# Point mutations in a nanobody designed against TusA

The nanobody covered the N-terminal loop of its target, the neighboring β-strands and part of a helix, a surface of mixed hydrophobic and charged residues. The target was tRNA 2-thiouridine synthesizing protein A (TusA, or SirA) from Nitrososphaerota. All structures and binding outcomes described here were computed rather than measured.

Target sequence: MNFFLKIDQSLDVKGLVCPIPVLKTKQFISKMESGQVLEISATDPASKEDIPAWANRVGHEIIEVKEEDNHLKFILRKK

Starting nanobody: QVQLQESGGGLVQPGSSLRLSCAASGFNFGLAAMAWVRQAPGKGPEWVSSITYNGRSAWYATSVKGRFSISRDNPSKTLYLQMNSLRPEDSAVYYCARQTFESSENEKPYRGQGTQVTVSS

Folding the sequences together gives this model.
Amino acid sequence: MNFFLKIDQSLDVKGLVCPIPVLKTKQFISKMESGQVLEISATDPASKEDIPAWANRVGHEIIEVKEEDNHLKFILRKK
Amino acid sequence: QVQLQESGGGLVQPGSSLRLSCAASGFNFGLAAMAWVRQAPGKGPEWVSSITYNGRSAWYATSVKGRFSISRDNPSKTLYLQMNSLRPEDSAVYYCARQTFESSENEKPYRGQGTQVTVSS
Repeated sequence: MNFFLKIDQSLDVKGLVCPIPVLKTKQFISKMESGQVLEISATDPASKEDIPAWANRVGHEIIEVKEEDNHLKFILRKK
Repeated sequence: QVQLQESGGGLVQPGSSLRLSCAASGFNFGLAAMAWVRQAPGKGPEWVSSITYNGRSAWYATSVKGRFSISRDNPSKTLYLQMNSLRPEDSAVYYCARQTFESSENEKPYRGQGTQVTVSS
């Protein structure tokens, strides 16, 4: 495996507030294949805790979290 | 400005263990996925291992699985590679790097100067 990880899908939940970002992430990832990588963009500050907590609870891997000027990005791999 | 400083290499015999360290600065280490990459003389870079931002998951190249263990200490901004059962083919300069995404496989990662590991009988 090379150093590079490919982003397979992107989900934009910017502008949405708790609990919608987690619910939409859950819906979206259910349609993905195991091992695929999802990039999630969010603006609700609650998502910083909510998305990783949900992912941990169900067994998905949060690979990294990025704090950008006006939003958050999560890199997640489906179990 | 991203800065990574690798240490802990040395000259050892086959079967020995070494622990590599990487001191990181200039970015939010606790939010970034990290990797180890190695390069032997006359060869291209070879990915060794990666670890998630929080350290809960790690994955390894087949050639090192079961012998190497990647870990991190986020409060001290330090990445580690525990290398057990070392073999001559593990001889290389080892580099600490940020995990890259969406980039071309040819994109150079941020990395330090490396630390030399030499395994010789």

Residues were numbered sequentially along each chain, not by an antibody convention. Each mutation was made in the template, the best nanobody so far, and was carried forward only where stated.

## 1. Thr52 to Trp

Thr52, in CDR2, rested against target Ile63. With Trp in its place, the nanobody was predicted to bind far more weakly. No reliable complex emerged, possibly because the indole ring could not fit where the small threonine met the target strand.

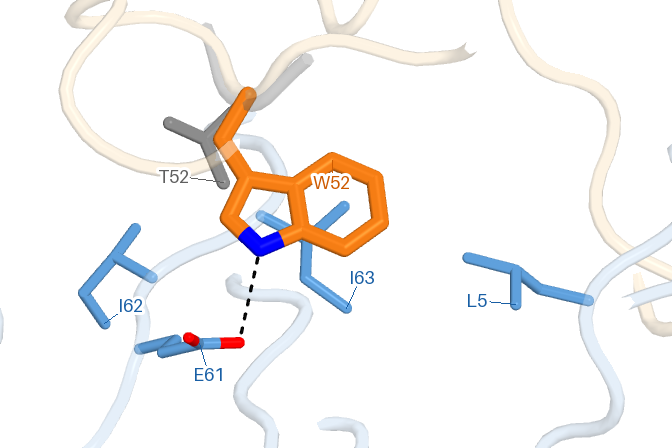
Thr52 to Trp, with the old side chain in gray, the new one in orange and target Leu5, Glu61, Ile62 and Ile63 in blue. Each close-up shows one of several predicted models, with close polar atoms joined by dashes; the description keeps to bonds found in a majority of the models.

## 2. Trp59 to Val

Trp59 of CDR2 lay against Met1 and Leu5 in the target's N-terminal loop. The Val mutant was a poorer predicted binder, and its placement on the target was uncertain. Although hydrophobic, valine probably offered too little surface to replace the broad ring.

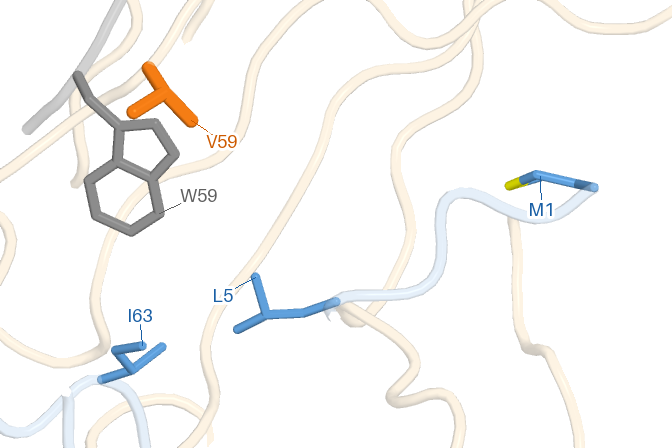
Trp59 to Val, shown with target Met1, Leu5 and Ile63.

## 3. Trp59 to Lys

The same tryptophan, touching target Met1 and Leu5, was next replaced by a long, charged side chain. The calculation disfavored this mutant. Lys59 found no consistent partner, and binder Ala35, Thr100 and Pro109 lost contact with target Phe3. The ring may therefore have helped seat the target's N-terminal loop in a way that neither Val nor Lys could.

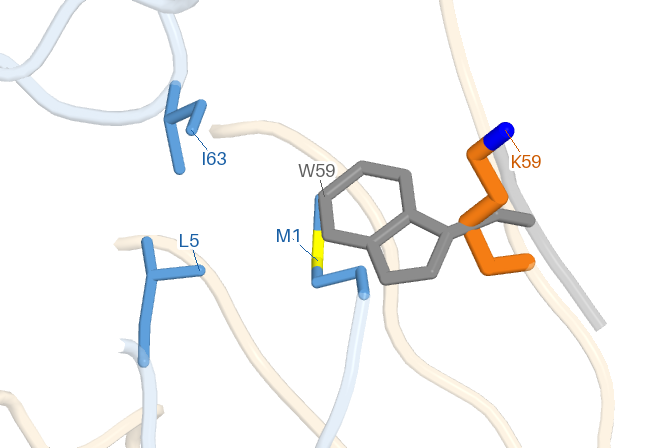
Trp59 to Lys, shown with target Met1, Leu5 and Ile63.

## 4. Ser57 to Arg

Ser57 in CDR2 touched target Glu61 and formed a hydrogen bond with it. Arginine made the nanobody a much poorer predicted binder, with no well-defined bound position. Its charge complemented the glutamate, but its length was probably unsuited to a partner already within reach of a serine.

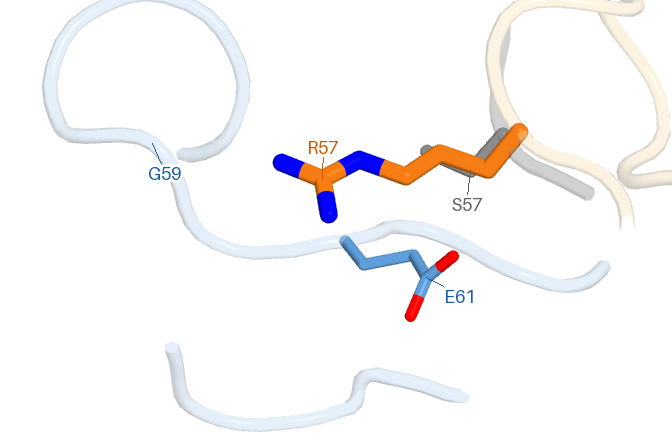
Ser57 to Arg, near target Gly59 and Glu61.

## 5. Glu102 to Pro

Glu102, in CDR3, shared a backbone hydrogen bond with target Leu5. The Pro mutant was strongly disfavored by the calculation and could not be placed with confidence. Proline lacks an amide hydrogen and restricts the main chain, so it may have disrupted the pairing of CDR3 with the target loop.

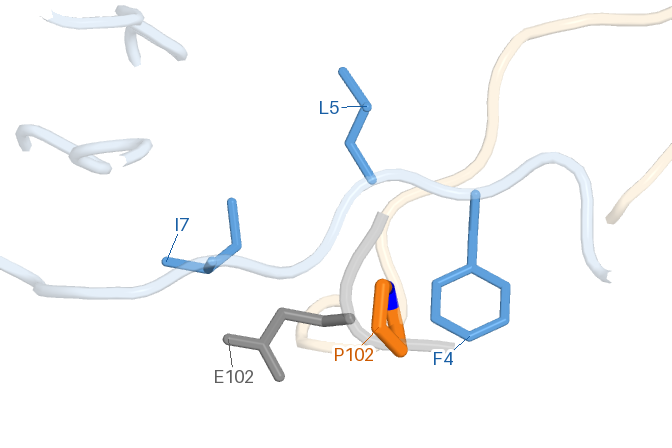
Glu102 to Pro, beside target Phe4, Leu5 and Ile7.

## 6. Phe101 to Ile

Phe101 of CDR3 sat among target Leu5, Ile7, Ile63, Glu64 and Ile75. The Ile mutant was predicted to bind more tightly and became the template. Ile101 kept all these neighbors except Ile63. Binder Gln99 shifted from target Leu5 onto Phe3 and gained a hydrogen bond to the Asn2 backbone, while binder Thr100 gained a backbone bond with target Phe3. The smaller side chain probably suited this largely aliphatic patch and let CDR3 settle closer to the loop.

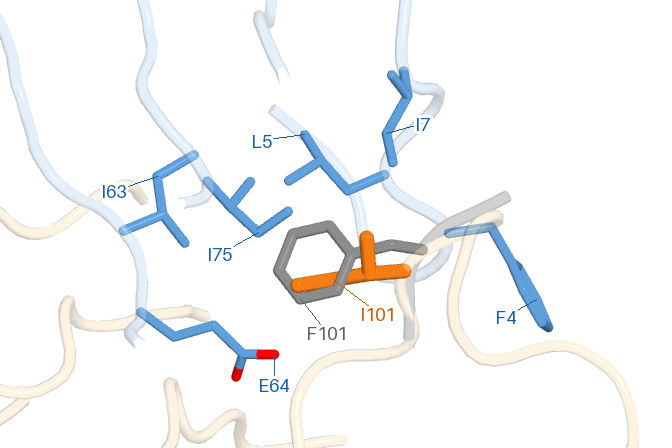
Phe101 to Ile, among target Leu5, Ile7, Ile63, Glu64 and Ile75.

## 7. Glu102 to Trp

In the new template, binder Glu102 touched target Lys6 as well as pairing with the Leu5 backbone. Predicted binding was far weaker with Trp, and no dependable complex was obtained. The bulky ring may have disturbed the backbone pairing. Like Pro, it also removed a negative charge that could have complemented the target's lysine.

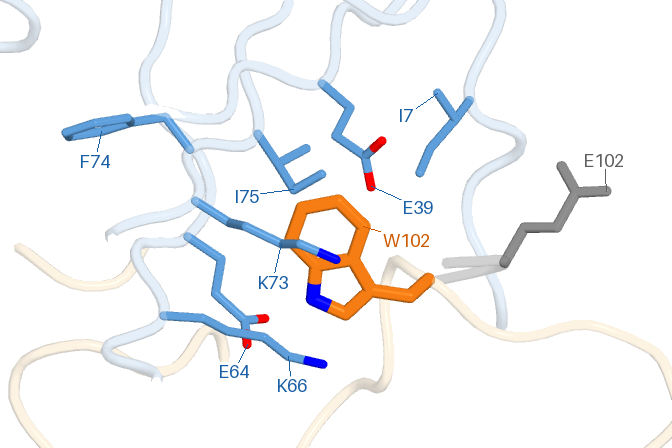
Glu102 to Trp, with target residues including Ile7, Glu64, Lys66, Lys73 and Ile75.

## 8. Leu31 to Glu

Leu31 in CDR1 formed a backbone hydrogen bond with target Val65 and lay against Val65 and Glu67. The calculation heavily disfavored the Glu mutant and left its position unresolved. A carboxylate here probably sacrificed nonpolar contact with the valine and was repelled by the target's glutamate.

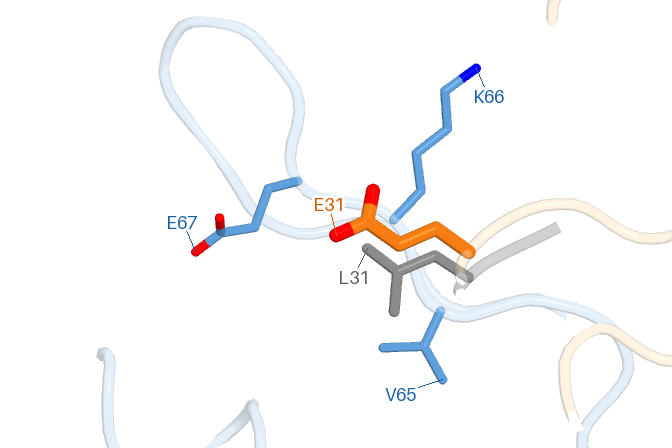
Leu31 to Glu, alongside target Val65, Lys66 and Glu67.

## 9. Thr100 to Val

Thr100 of CDR3 paired with the backbone of target Phe3 and Leu5 and touched Phe3 and Phe4. The Val mutant was a better predicted binder and was carried forward. These contacts all persisted, although a hydrogen bond from binder Ser104 to target Lys66 was lost. Exchanging a hydroxyl for a methyl preserved the branched shape and probably gave a better match to the two phenylalanines.

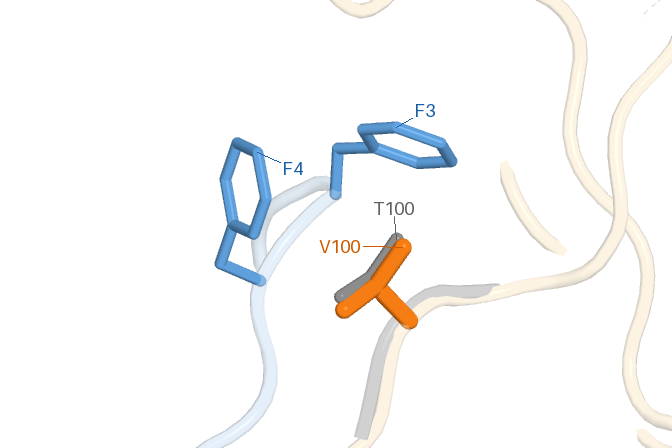
Thr100 to Val, next to target Phe3 and Phe4.

## 10. Tyr53 to Phe

Tyr53 in CDR2 lay across target Ile62, Glu64 and Val65, with a backbone hydrogen bond to Ile63. Removing its hydroxyl gave a poorer predicted binder. Phe53 retained every one of these interactions and added packing against Ile63, so the contacts did not explain the result.

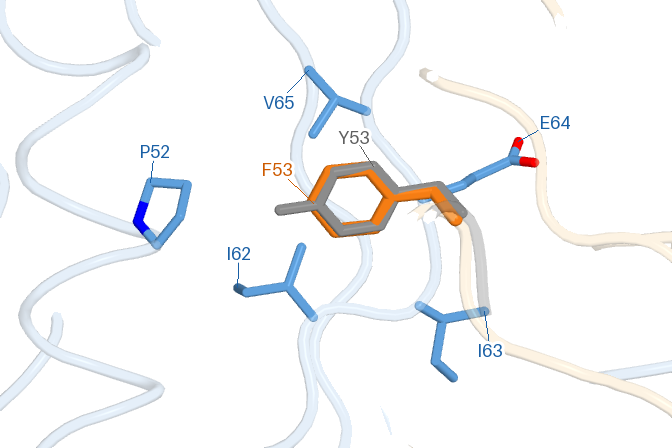
Tyr53 to Phe, with target Pro52 and Ile62 through Val65.

## 11. Val100 to Ile

Binder Val100 touched target Phe3 and Phe4 and made backbone bonds with Phe3 and Leu5. The Ile mutant was predicted to bind about as tightly, so Val stayed. The contacts were the same, suggesting that the site accepted either branched hydrophobic residue and gained nothing from the extra carbon.

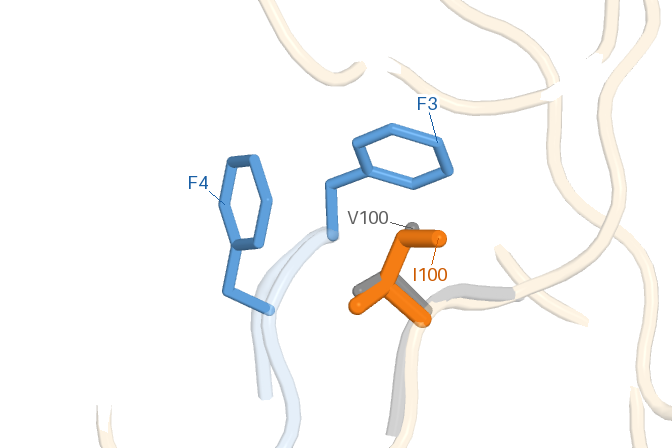
Val100 to Ile, next to target Phe3 and Phe4.

## 12. Leu31 to Phe

Binder Leu31, resting on target Val65 and Glu67, was this time exchanged for an aromatic residue. The calculation showed no clear preference, and Leu was retained. Phe31 kept the existing contacts and also reached target Lys48, while binder Asn28 gained a hydrogen bond to target Glu67. Taken with the Glu mutant, this suggested that nonpolar character mattered more here than additional contacts.

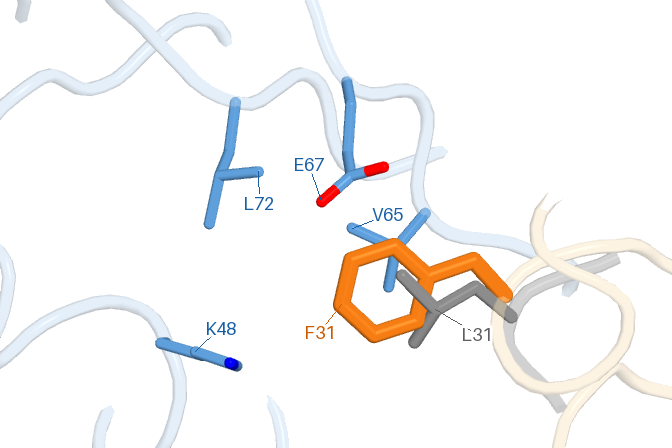
Leu31 to Phe, among target Lys48, Val65, Glu67 and Leu72.

## 13. Ala32 to Lys

Ala32 in CDR1 only grazed target Glu64. The Lys mutant was favored by the calculation and became the template. Lys32 lay along Glu64 and formed a salt bridge with it. This pairing apparently outweighed any repulsion from target Lys66, which was also close by.

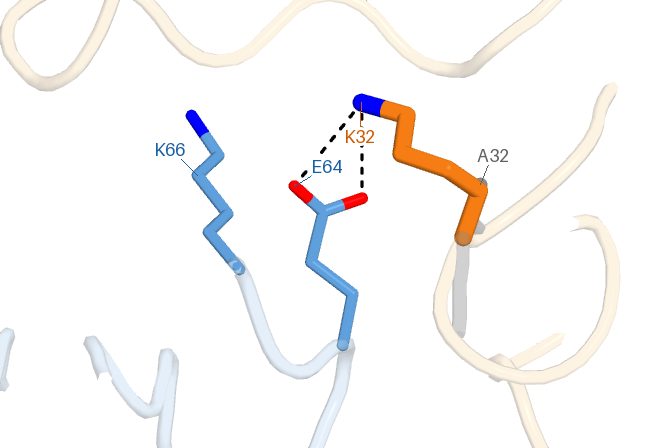
Ala32 to Lys, near target Glu64 and Lys66.

## 14. Lys32 to Tyr

Binder Lys32 was paired with target Glu64 but lay near the like charge of Lys66. Replacing it with Tyr produced a much poorer predicted binder. Tyr32 touched target Lys66 instead of Glu64, and binder Arg56 lost its contact with target Asn56. Loss of the salt bridge probably contributed, and the ring may also have shifted the nanobody on the target.

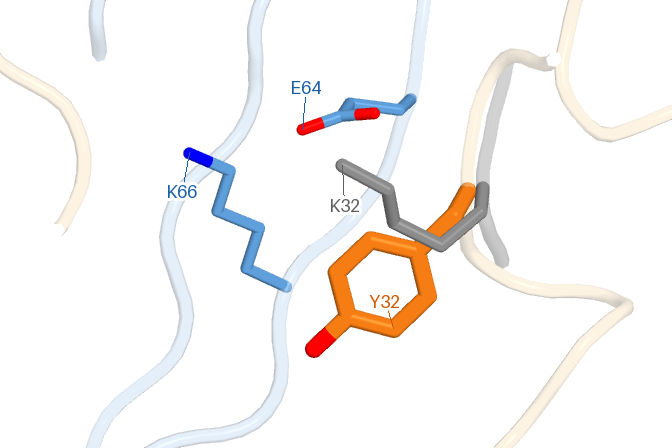
Lys32 to Tyr, near target Glu64 and Lys66.

## 15. Arg56 to Lys

Arg56 of CDR2 touched and hydrogen-bonded to Asn56 in the target's helix. Predicted binding was essentially unchanged with Lys, and the template kept Arg. Lys56 made only glancing contact with the asparagine, while binder Lys32 and Glu105 no longer sat near the like charges of target Lys66 and Glu68, respectively. The hydrogen bond may have contributed little, or reduced repulsion may have offset its loss.

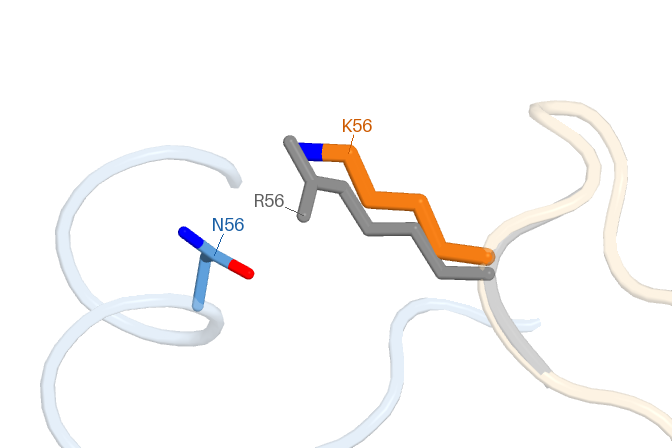
Arg56 to Lys, beside target Asn56.

## 16. Lys32 to Ser

Binder Lys32, the salt-bridge partner of target Glu64, was changed to a small polar residue. This mutant was predicted to bind more weakly. Ser32 scarcely reached Glu64, much like the original alanine. Although binder Glu105 was no longer close to target Glu68, any relief from repulsion apparently did not compensate for the missing salt bridge.

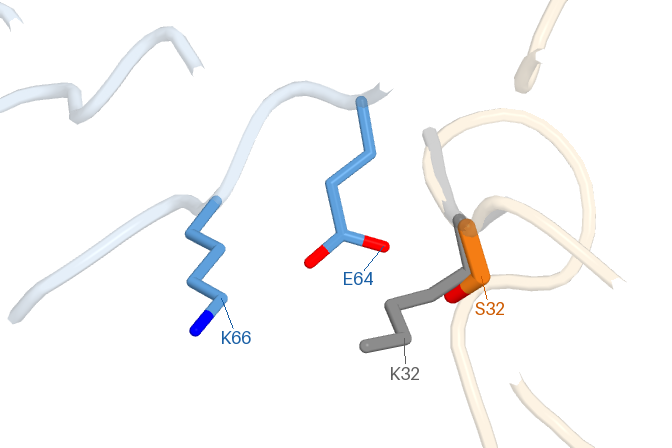
Lys32 to Ser, near target Glu64 and Lys66.

## 17. Ile101 to Asn

Ile101 in CDR3 occupied the patch formed by target Leu5, Ile7, Glu64 and Ile75. The Asn mutant was strongly disfavored, and the calculation found no convincing bound arrangement. Asparagine is roughly similar in size, so the likely cause was the cost of burying a polar amide among mostly nonpolar side chains.

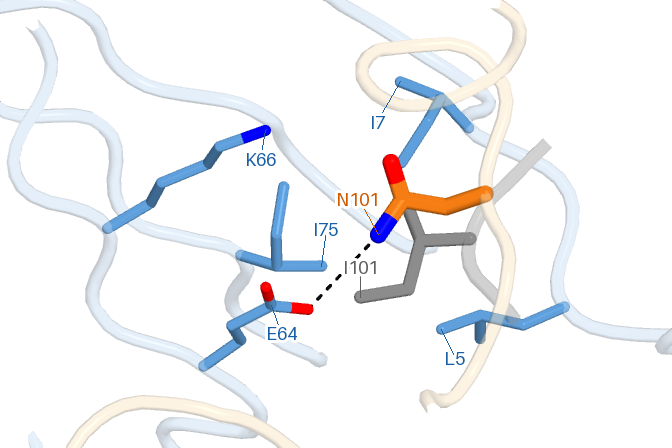
Ile101 to Asn, among target Leu5, Ile7, Glu64, Lys66 and Ile75.

## The final design and what the predictions favored

The best design combined Phe101 to Ile, Thr100 to Val and Ala32 to Lys. It was a far better predicted binder than the starting nanobody, although its interface was modelled with only moderate confidence.

Final nanobody: QVQLQESGGGLVQPGSSLRLSCAASGFNFGLKAMAWVRQAPGKGPEWVSSITYNGRSAWYATSVKGRFSISRDNPSKTLYLQMNSLRPEDSAVYYCARQVIESSENEKPYRGQGTQVTVSS

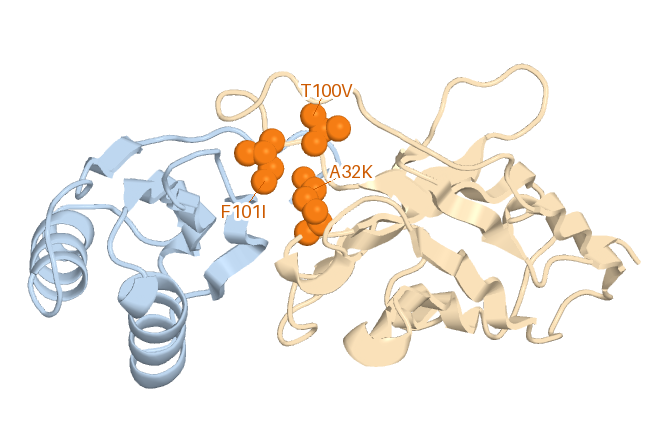
The final complex, with the target in pale blue, the nanobody in pale orange and the mutated side chains as orange spheres.

The predictions favored a binder that paired its backbone with two stretches of the target. Binder residues 100 and 102 bonded to target Phe3 and Leu5, and binder residues 53 and 31 to target Ile63 and Val65. Binder Ala35, Val37, Trp47 and Ala97 also surrounded target Phe3, but were not varied.

Around these pairings, the favored binder side chains were largely hydrophobic: Val or Ile at 100, Ile rather than Phe at 101, and Leu or Phe at 31. Lys was preferred at 32, where it reached target Glu64, and Arg or Lys served at 56. Binder Thr52, Tyr53, Ser57, Trp59 and Glu102 each outperformed the few replacements tried.

The calculations argued against large side chains at binder positions 52 and 57, an acid at 31, a polar residue at 101, and Pro or Trp at 102. They also disfavored giving up the ring at 59, the hydroxyl at 53 or the salt bridge at 32.